Designing a nanobody against a fungal syntaxin-like protein

The target was a syntaxin-like domain protein from Syncephalis pseudoplumigaleata, possibly just one domain of the full protein. The site comprised two helical stretches and their connecting loop, where a methionine, two prolines and exposed backbone lay among lysines and arginines.

Target sequence: MSFYDLEAGLSAGASTPANALRSGLQSHDPAYTELISRIQTRVLTSNSNNTRIQRLIQRLGTHNDSPKNHDELHTLLEETHKLVCDTMADIKRLGSFPGKTPQEMKARKVEQQRLSRDYQMVIDKFKGAQQFAAERLQTLKIRAEAQHKLNANIRLQQVMENDITFNESMIQQRDE

Starting nanobody: EVQLVESGGGLVQAGGSLRLSCVASGITIENLWMAWYRQPPGNERDWVATITPGGTGYADSVKGRFTVSRDNAKNTLYLQMNSLEPEDTATYYCWDNDDDIWGQGTLVTVSS

The two are predicted to dock like this:
């Protein structure tokens, strides 16, 4: 399976959360509207970052590879990891704007659940990219450098596993 | 089945305090979206306070005077009501948004 097959699936689903948010804008709650808008922007940026990560991974170990390519990939993985954590925190913060009526509260809970499901697709793509990058970089570093570099690959893998476990517990708790 | 049981209502003088409790059975409340509503005599139910994993929210009329909280070990939702006013007189209901379940209500009467 190529990286581009996963990318096509994410692109097809991106417009649905925006349509749901239009009905939320009719509530006249500026703080809620601003939070929804920030989440949407962060989802778009996360998707863009996943695409860039995939392109950088495809260069690893090829004639187009360079030390600059490795540095860019590392930086982008770190930036995207932080963005994922921040986006999940924002989705959780939607609970600070529950609405005033039972009808509004039900609708806002459904909206939070929908955004969580939509963002999980982005997280899963990022998880796969993190794991693949760590394995490829470890293989390349073993060929080119001594055991000293092995510790960096291990830390990257542990960070990814911790983040994924946290997100899975949040999603699983709500999808019952 | 799932039940919510409110208690702690009663007669209190203006300026006084009460703490309402809502004990849940058949569910674990820790991560639910839950709220307090009140129904003044002859009026519709009004929102009072909400608690979710993301935080709490309050109606303007009760901000600074009422506090919603929960004790997960006791599976109980609380509403601490301070500086009570006669306008706070109502039946107070606990609501579980996730299951769409209401308690039976507890009457609070605030006298002048």
């Amino acid at each position: 399976m190529s990286f581009y097959d996963l990318e096509a699936g994410l692109s097809a689903g991106a417009s649905t959360p925006a349509n749901a948010l239009r009905s939320g804008l009719q509530s006249h709650d500026p703080a809620y509207t601003e939070l929804i808008s920030r989440i949407q922007t962060r989802v778009l940026t996360s998707n863009s970052n996943n695409t860039r990560i995939q392109r950088l991974i495809q260069r690893l170990g090829t004639h187009n590879d360079s030390p600059k390519n490795h540095d860019e990939l590392h930086t982008l993985l770190e930036e995207t990891h932080k963005l994922v954590c921040d986006t999940m925190a924002d989705i959780k913060r939607l609970g600070s704007f529950p609405g005033k009526t039972p009808q509004e509260m039900k609708a806002r809970k459904v909206e939070q659940q929908r955004l969580s499901r939509d963002y999980q697709m982005v997280i899963d793509k990022f998880k796969g990219a993190q794991q693949f990058a760590a394995e490829r970089l470890q293989t390349l570093k073993i060929r080119a450098e001594a055991q000293h570099k092995l510790n960096a690959n291990i830390r990257l893998q542990q960070v990814m596993e911790n983040d994924i476990t946290f997100n899975e517990s949040m999603i699983q708790q709500r999808d019952e | 089945e799932v039940q919510l049981v409110e208690s702690g209502g009663g007669l209190v003088q203006a300026g006084g305090s009460l703490r309402l409790s809502c004990v849940a059975s058949g569910i674990t409340i820790e991560n639910l979206w839950m709220a307090w509503y009140r129904q003044p005599p002859g009026n519709e139910r009004d929102w009072v306070a909400t608690i979710t994993p993301g935080g709490t929210g309050y109606a303007d009329s009760v901000k600074g005077r009422f506090t919603v909280s929960r004790d997960n070990a006791k599976n109980t939702l609380y509403l601490q009501m301070n500086s009570l006013e006669p306008e706070d007189t109502a039946t107070y209901y606990c609501w579980d948004n996730d299951d769409d379940i209401w308690g039976q209500g507890t009457l609070v009467t605030v006298s002048s």

Every structure and outcome here was computed, and none was measured at the bench. Residues are numbered sequentially along each chain, not by an antibody scheme. All substitutions were in the nanobody, and each mutant was compared with the parent, meaning the best design up to that point.

The first mutant, Asn31Ser/Gly57Asn, changed a CDR1 and a CDR2 residue, neither in consistent contact with the target. Predicted affinity was higher, and it became the parent. Ser31 only grazed target Lys109, whereas Asn57 lay against target Pro98 and hydrogen-bonded to the Ser96 backbone. The nanobody's Asn97 also gained a hydrogen bond to the backbone of target Lys106. The new amide at 57 looked the likelier contributor, though it was not tested alone.

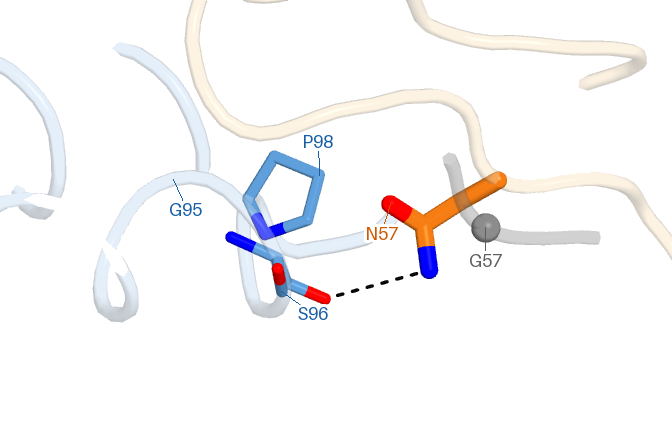
Gly57Asn near target Gly95, Ser96 and Pro98, with the old residue gray, the new one orange and target residues blue. Dashes in these pictures mark polar contacts in a single prediction; the text follows the consensus of the predictions, so the two can differ.

Thr52Leu/Asn57Ile replaced two CDR2 residues that hydrogen-bonded to the target backbone, at Gly95 and Ser96 respectively. The modelled interaction got much weaker. No reliable pose emerged, perhaps because hydrocarbon side chains cannot supply those bonds.

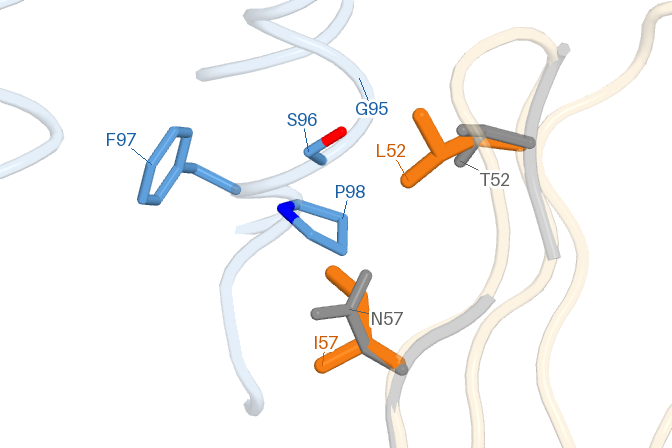
Thr52Leu/Asn57Ile with target Gly95, Ser96, Phe97 and Pro98.

In Thr50Asn/Asn97Leu, the CDR2 threonine had touched target Pro98 and Met105, and the CDR3 asparagine target Met105 and Lys106. The pair was predicted to be beneficial and was carried forward. Asn50 kept the Met105 contact and hydrogen-bonded to the target backbone at Gly99. Leu97 gave up a backbone bond but lay across target Met105, Lys106 and Lys109. Lysine has a long hydrocarbon stem, so leucine plausibly suited this charged helix.

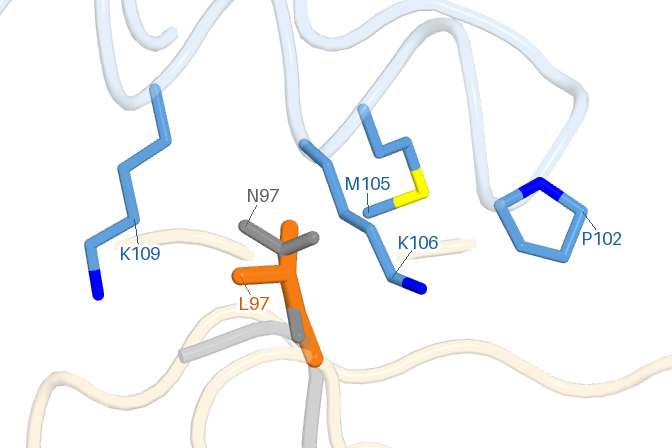
Asn97Leu with target Pro102, Met105, Lys106 and Lys109.

Thr52Asp/Asp100Asn altered the threonine bonded to target Gly95 and the CDR3 aspartate that formed a salt bridge with target Lys106. Predicted affinity fell sharply, and the nanobody could not be placed with confidence. Aspartate cannot normally donate a hydrogen bond as threonine does, which may have compounded the loss of charge at 100.

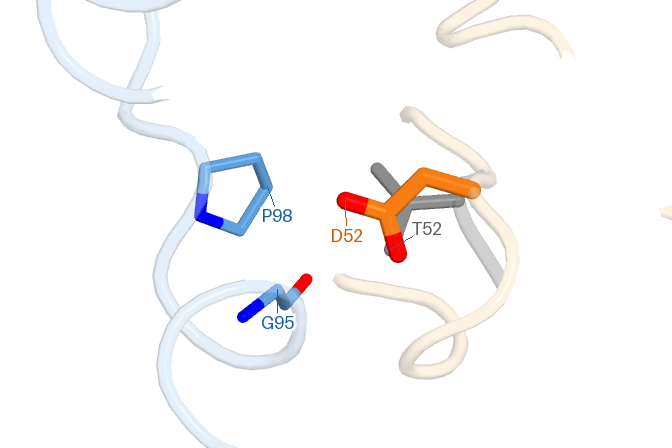
Thr52Asp beside target Gly95 and Pro98.

Thr52Tyr/Asp100Trp put aromatics in place of the same partners of target Gly95 and Lys106. This was predicted to be strongly deleterious. The complex was poorly defined, so crowding where the small threonine had approached the backbone was only a guess.

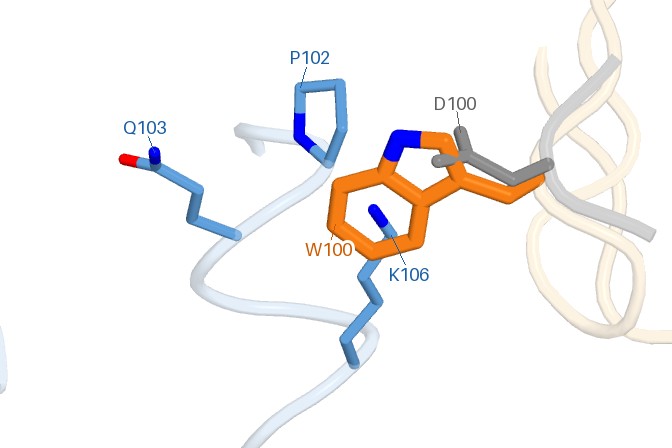
Asp100Trp with target Pro102, Gln103 and Lys106.

Trp33Glu/Asp100Leu changed that aspartate along with the CDR1 tryptophan, which spanned target Gly95, Pro98, Met105, Arg108 and Lys109. The modelled interaction became far weaker, with no dependable pose. Even near basic residues, glutamate probably could not stand in for the broad indole ring.

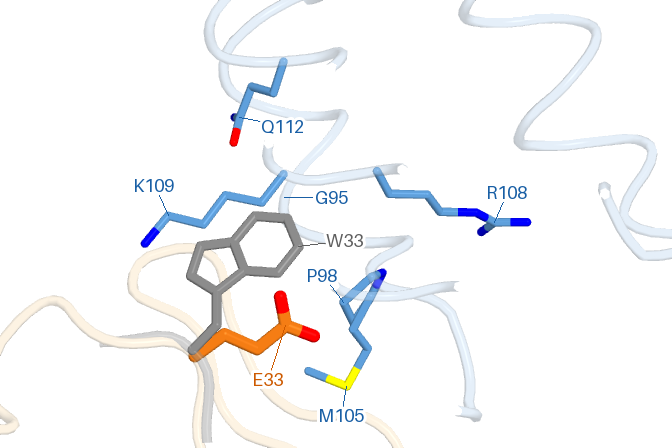
Trp33Glu among target Gly95, Pro98, Met105, Arg108, Lys109 and Gln112.

Asn50His/Asp100Arg exchanged the residues bonded to the target's Gly99 backbone and Lys106 side chain. Predicted affinity was much lower, and the binding geometry was uncertain. Arginine may have repelled the lysine, and histidine may have fitted poorly against the loop.

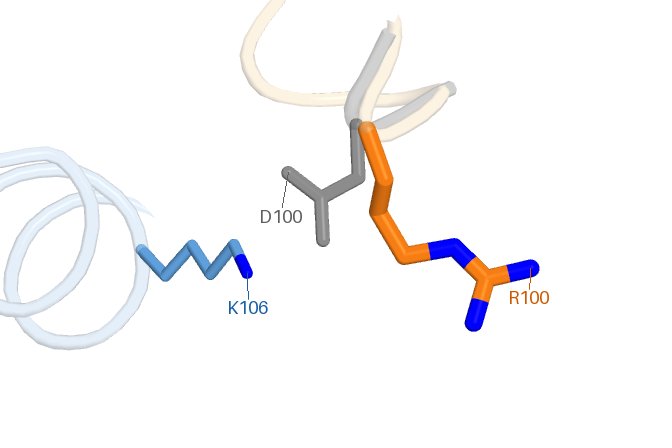
Asp100Arg and target Lys106.

Asn50Thr/Leu97Ala restored threonine in place of the partner of target Gly99 and shortened the leucine lying on target Met105, Lys106 and Lys109. A large drop in predicted affinity followed. Thr50 touched target Pro98 and Met105 without the backbone bond, and Ala97 reached only Met105. The nanobody's Thr52 also left target Pro98. These losses apparently outweighed new contacts from its Trp33 to target Leu94 and Gln112.

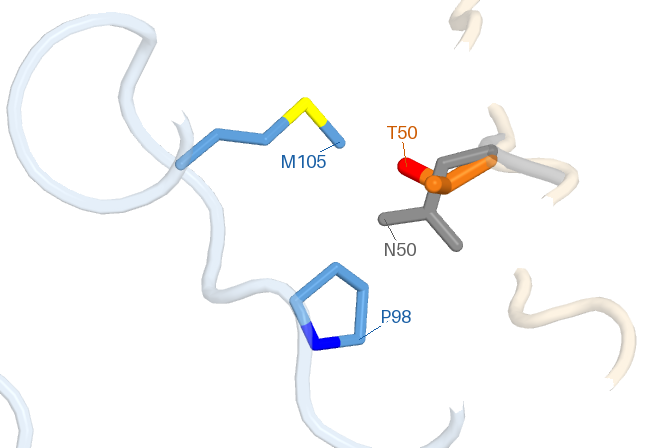
Asn50Thr with target Pro98 and Met105.

Gly54Leu/Leu97Lys changed the same leucine and a CDR2 glycine whose backbone hydrogen-bonded to target Ser96. It was predicted to be highly deleterious and gave no trustworthy pose. A lysine facing two target lysines was one plausible cause, and a loop strained by losing glycine was another.

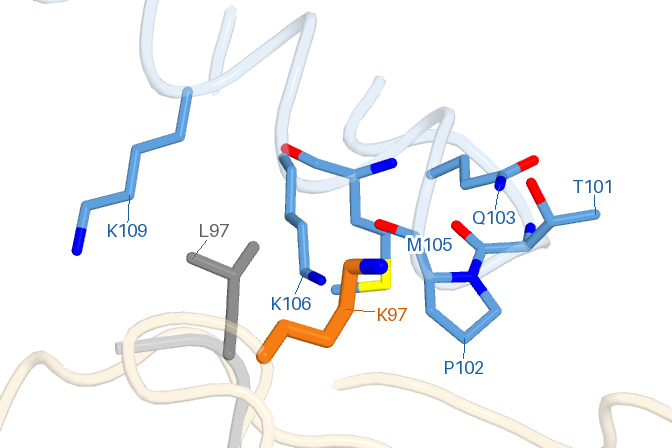
Leu97Lys with target Pro102, Met105, Lys106 and Lys109.

Trp33Leu/Asn50Gln shrank the tryptophan that bridged both target helices and lengthened the amide bonded to target Gly99. The modelled interaction weakened greatly, leaving the pose unresolved. Since one residue stayed hydrophobic and the other an amide, size and reach probably mattered at one or both positions.

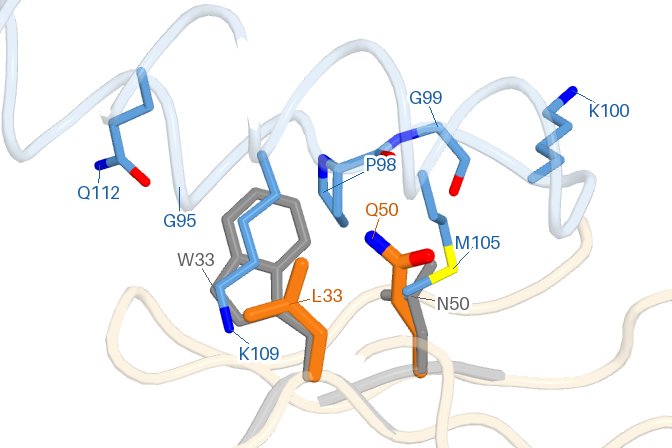
Trp33Leu/Asn50Gln with target Gly95, Pro98, Gly99, Met105 and Lys109.

Leu32Ala/Gly55Phe involved CDR1 and CDR2 residues that had no stable contact with the target. The modelled interaction got stronger, making this the new parent. Ala32 remained out of contact, while Phe55 covered target Arg93, Gly95 and Ser96. The nanobody's Gly54 lost its bond to Ser96, but a flat ring against the helix end probably more than compensated. An indirect effect of Ala32 could not be excluded.

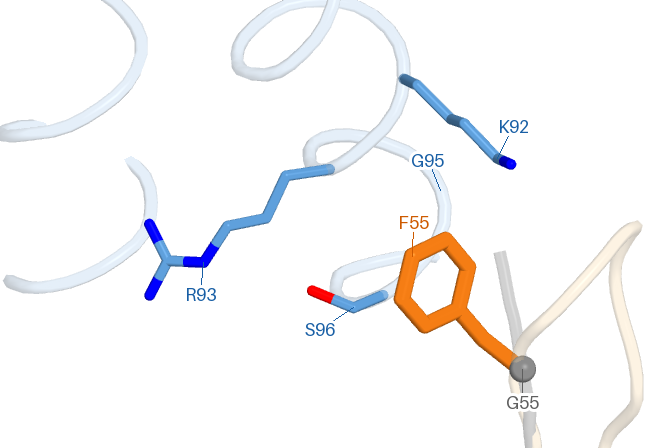
Gly55Phe with target Lys92, Arg93, Gly95 and Ser96.

Leu97Ala/Asp100Pro replaced the leucine on target Met105, Lys106 and Lys109 and the aspartate paired with Lys106. It was predicted to be neutral, and the parent was retained. Both new residues merely brushed the target. Nanobody Ala35 and Asp98 gained packing on target Met105 and Lys109 respectively, while nanobody Trp33 left Met105 and Asn57 left Pro98. The contacts did not readily explain this tolerance, but evidently neither Leu97 nor Asp100 was indispensable.

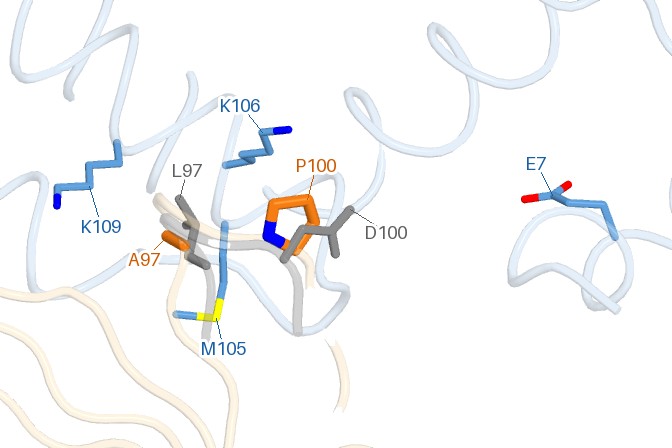
Leu97Ala/Asp100Pro with target Glu7, Met105, Lys106 and Lys109.

Asp98Glu/Asp100Ile changed the CDR3 aspartates that formed salt bridges with target Lys109 and Lys106. Predicted affinity was far lower. Neither replacement held a lasting contact, so losing both bridges at once was the likely cost.

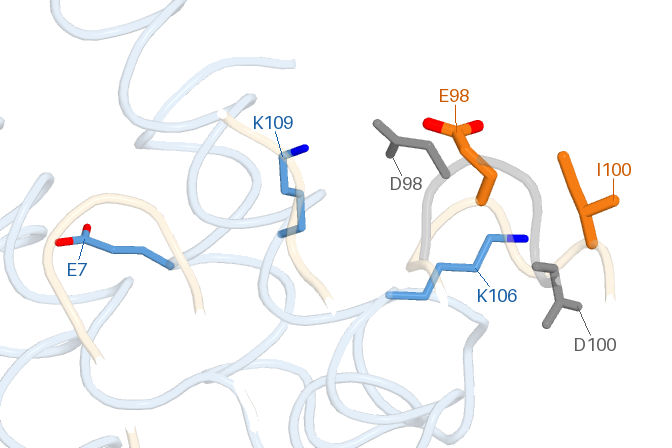
Asp98Glu/Asp100Ile with target Glu7, Lys106 and Lys109.

Ala35Val/Phe55Tyr enlarged a CDR1 alanine that just reached target Met105 and added a hydroxyl to the ring on target Arg93, Gly95 and Ser96. The combination was predicted to be deleterious. Tyr55 added target Lys92, nanobody Trp33 bonded to target Gln112, and nanobody Val35, Tyr37 and Trp47 met Met105. However, the nanobody's Trp33 and Asn50 lost that methionine, and Asn50 lost its bond to target Gly99. Valine may have disturbed an already well-fitted centre.

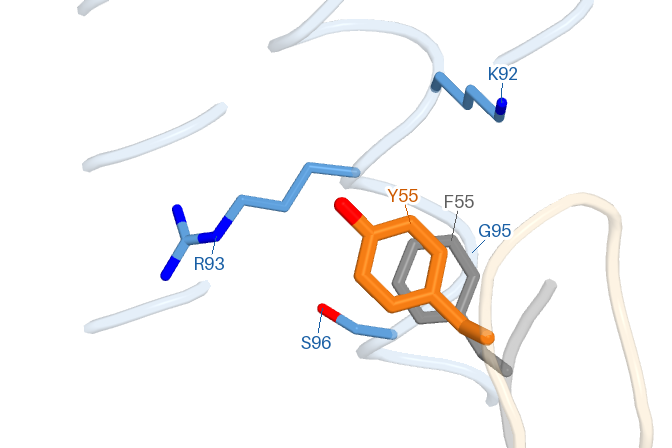
Phe55Tyr with target Lys92, Arg93, Gly95 and Ser96.

Phe55Tyr/Leu97Glu combined the same ring change with an acid in place of the leucine on target Met105, Lys106 and Lys109. The modelled interaction was much weaker, and no convincing pose was found. Placing a charge against methionine may have cost more than the nearby lysines repaid, although tyrosine could have shared the blame.

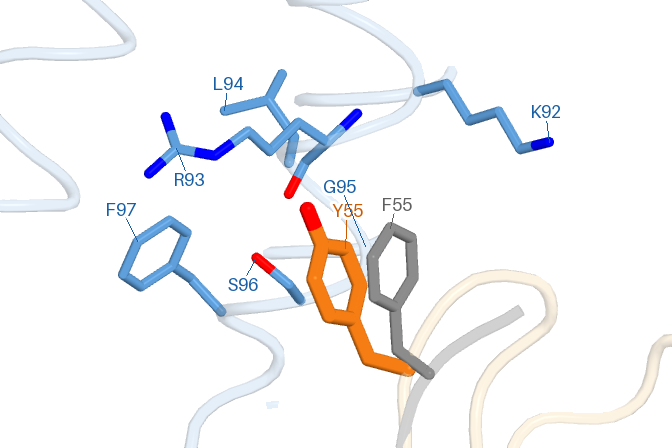
Phe55Tyr alongside target Lys92 through Phe97.

In Asn57Asp/Asp98Glu, the asparagine by then touched only target Pro98, and the aspartate paired with target Lys109. Predicted affinity went down. Glu98 preserved the salt bridge, but Asp57 lost contact, perhaps because a carboxylate prefers water to a proline ring.

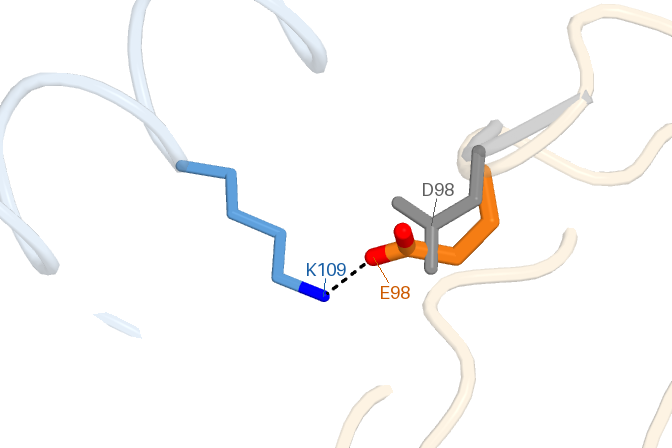
Asp98Glu and target Lys109.

Asn57Ser/Asp98Glu changed the same partners of target Pro98 and Lys109. The modelled interaction got weaker. The bridge again survived, while the shorter Ser57 scarcely reached the proline. Reduced packing at 57 could explain both mutants, but so could their shared glutamate.

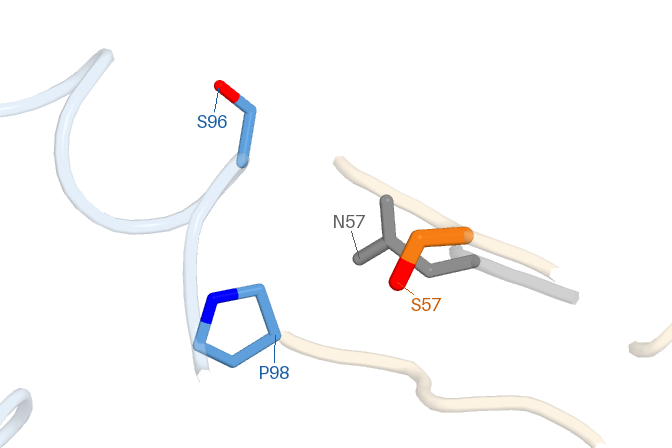
Asn57Ser with target Ser96 and Pro98.

Phe55Ile/Leu97Ala trimmed the ring on target Arg93, Gly95 and Ser96 and the leucine on target Met105, Lys106 and Lys109. Predicted affinity dropped steeply. Ile55 retained only Ser96 and Ala97 only Met105, and nanobody Asn57 left target Pro98. Thinner coverage of both helices probably outweighed new packing by the nanobody's Ala35 and Trp95.

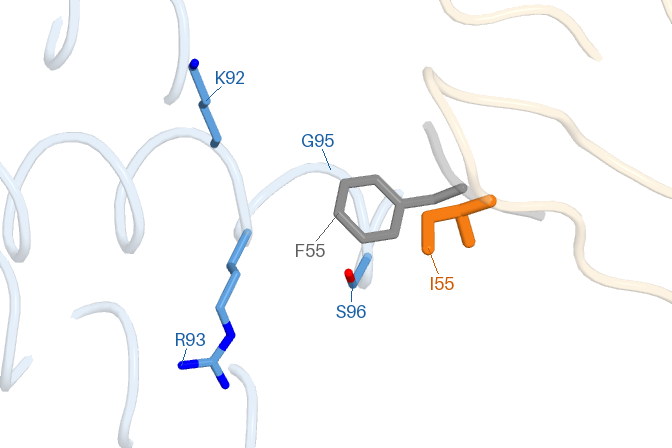
Phe55Ile with target Lys92, Arg93, Gly95 and Ser96.

The best design overall carried Asn31Ser/Leu32Ala/Thr50Asn/Gly55Phe/Gly57Asn/Asn97Leu. Its predicted affinity was far higher than that of the starting nanobody, and its interface was modelled with confidence.

Final nanobody: EVQLVESGGGLVQAGGSLRLSCVASGITIESAWMAWYRQPPGNERDWVANITPGFTNYADSVKGRFTVSRDNAKNTLYLQMNSLEPEDTATYYCWDLDDDIWGQGTLVTVSS

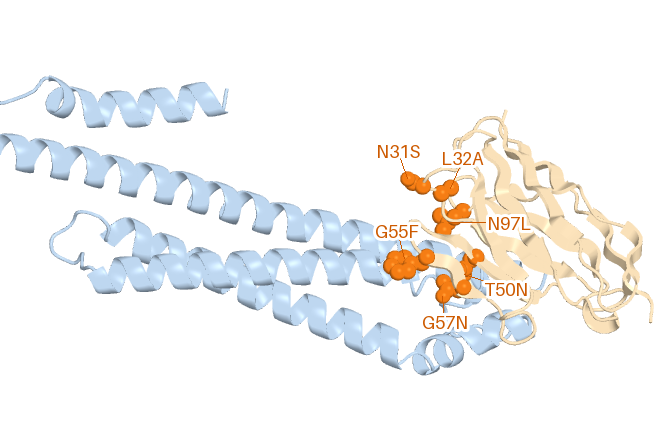
The final complex, with the target pale blue, the nanobody pale orange and side chains that differ from the start as orange spheres.

The predictions favored a binder with a hydrophobic centre: a broad Trp33 over target Pro98 and Met105, Leu97 along Met105 and the lysine stems, and nanobody Tyr37, Trp95 and Trp102 around target Pro102. Along the target loop they favored compact, neutral polar side chains, with Asn50 and Thr52 bonding to the target backbone at Gly99 and Gly95, and Asn57 resting on Pro98. At the edges they favored Phe55 against target Arg93 and Ser96, and Asp98 and Asp100 facing target Lys109 and Lys106.

They disfavored mutants that shrank Trp33, replaced Asn50 or Thr52, put either charge at 97 or lost both salt bridges. Alanine at 97 and the loss of Asp100 were tolerated only together, in Leu97Ala/Asp100Pro. Because every substitution came paired with another, each single-position preference remained an inference.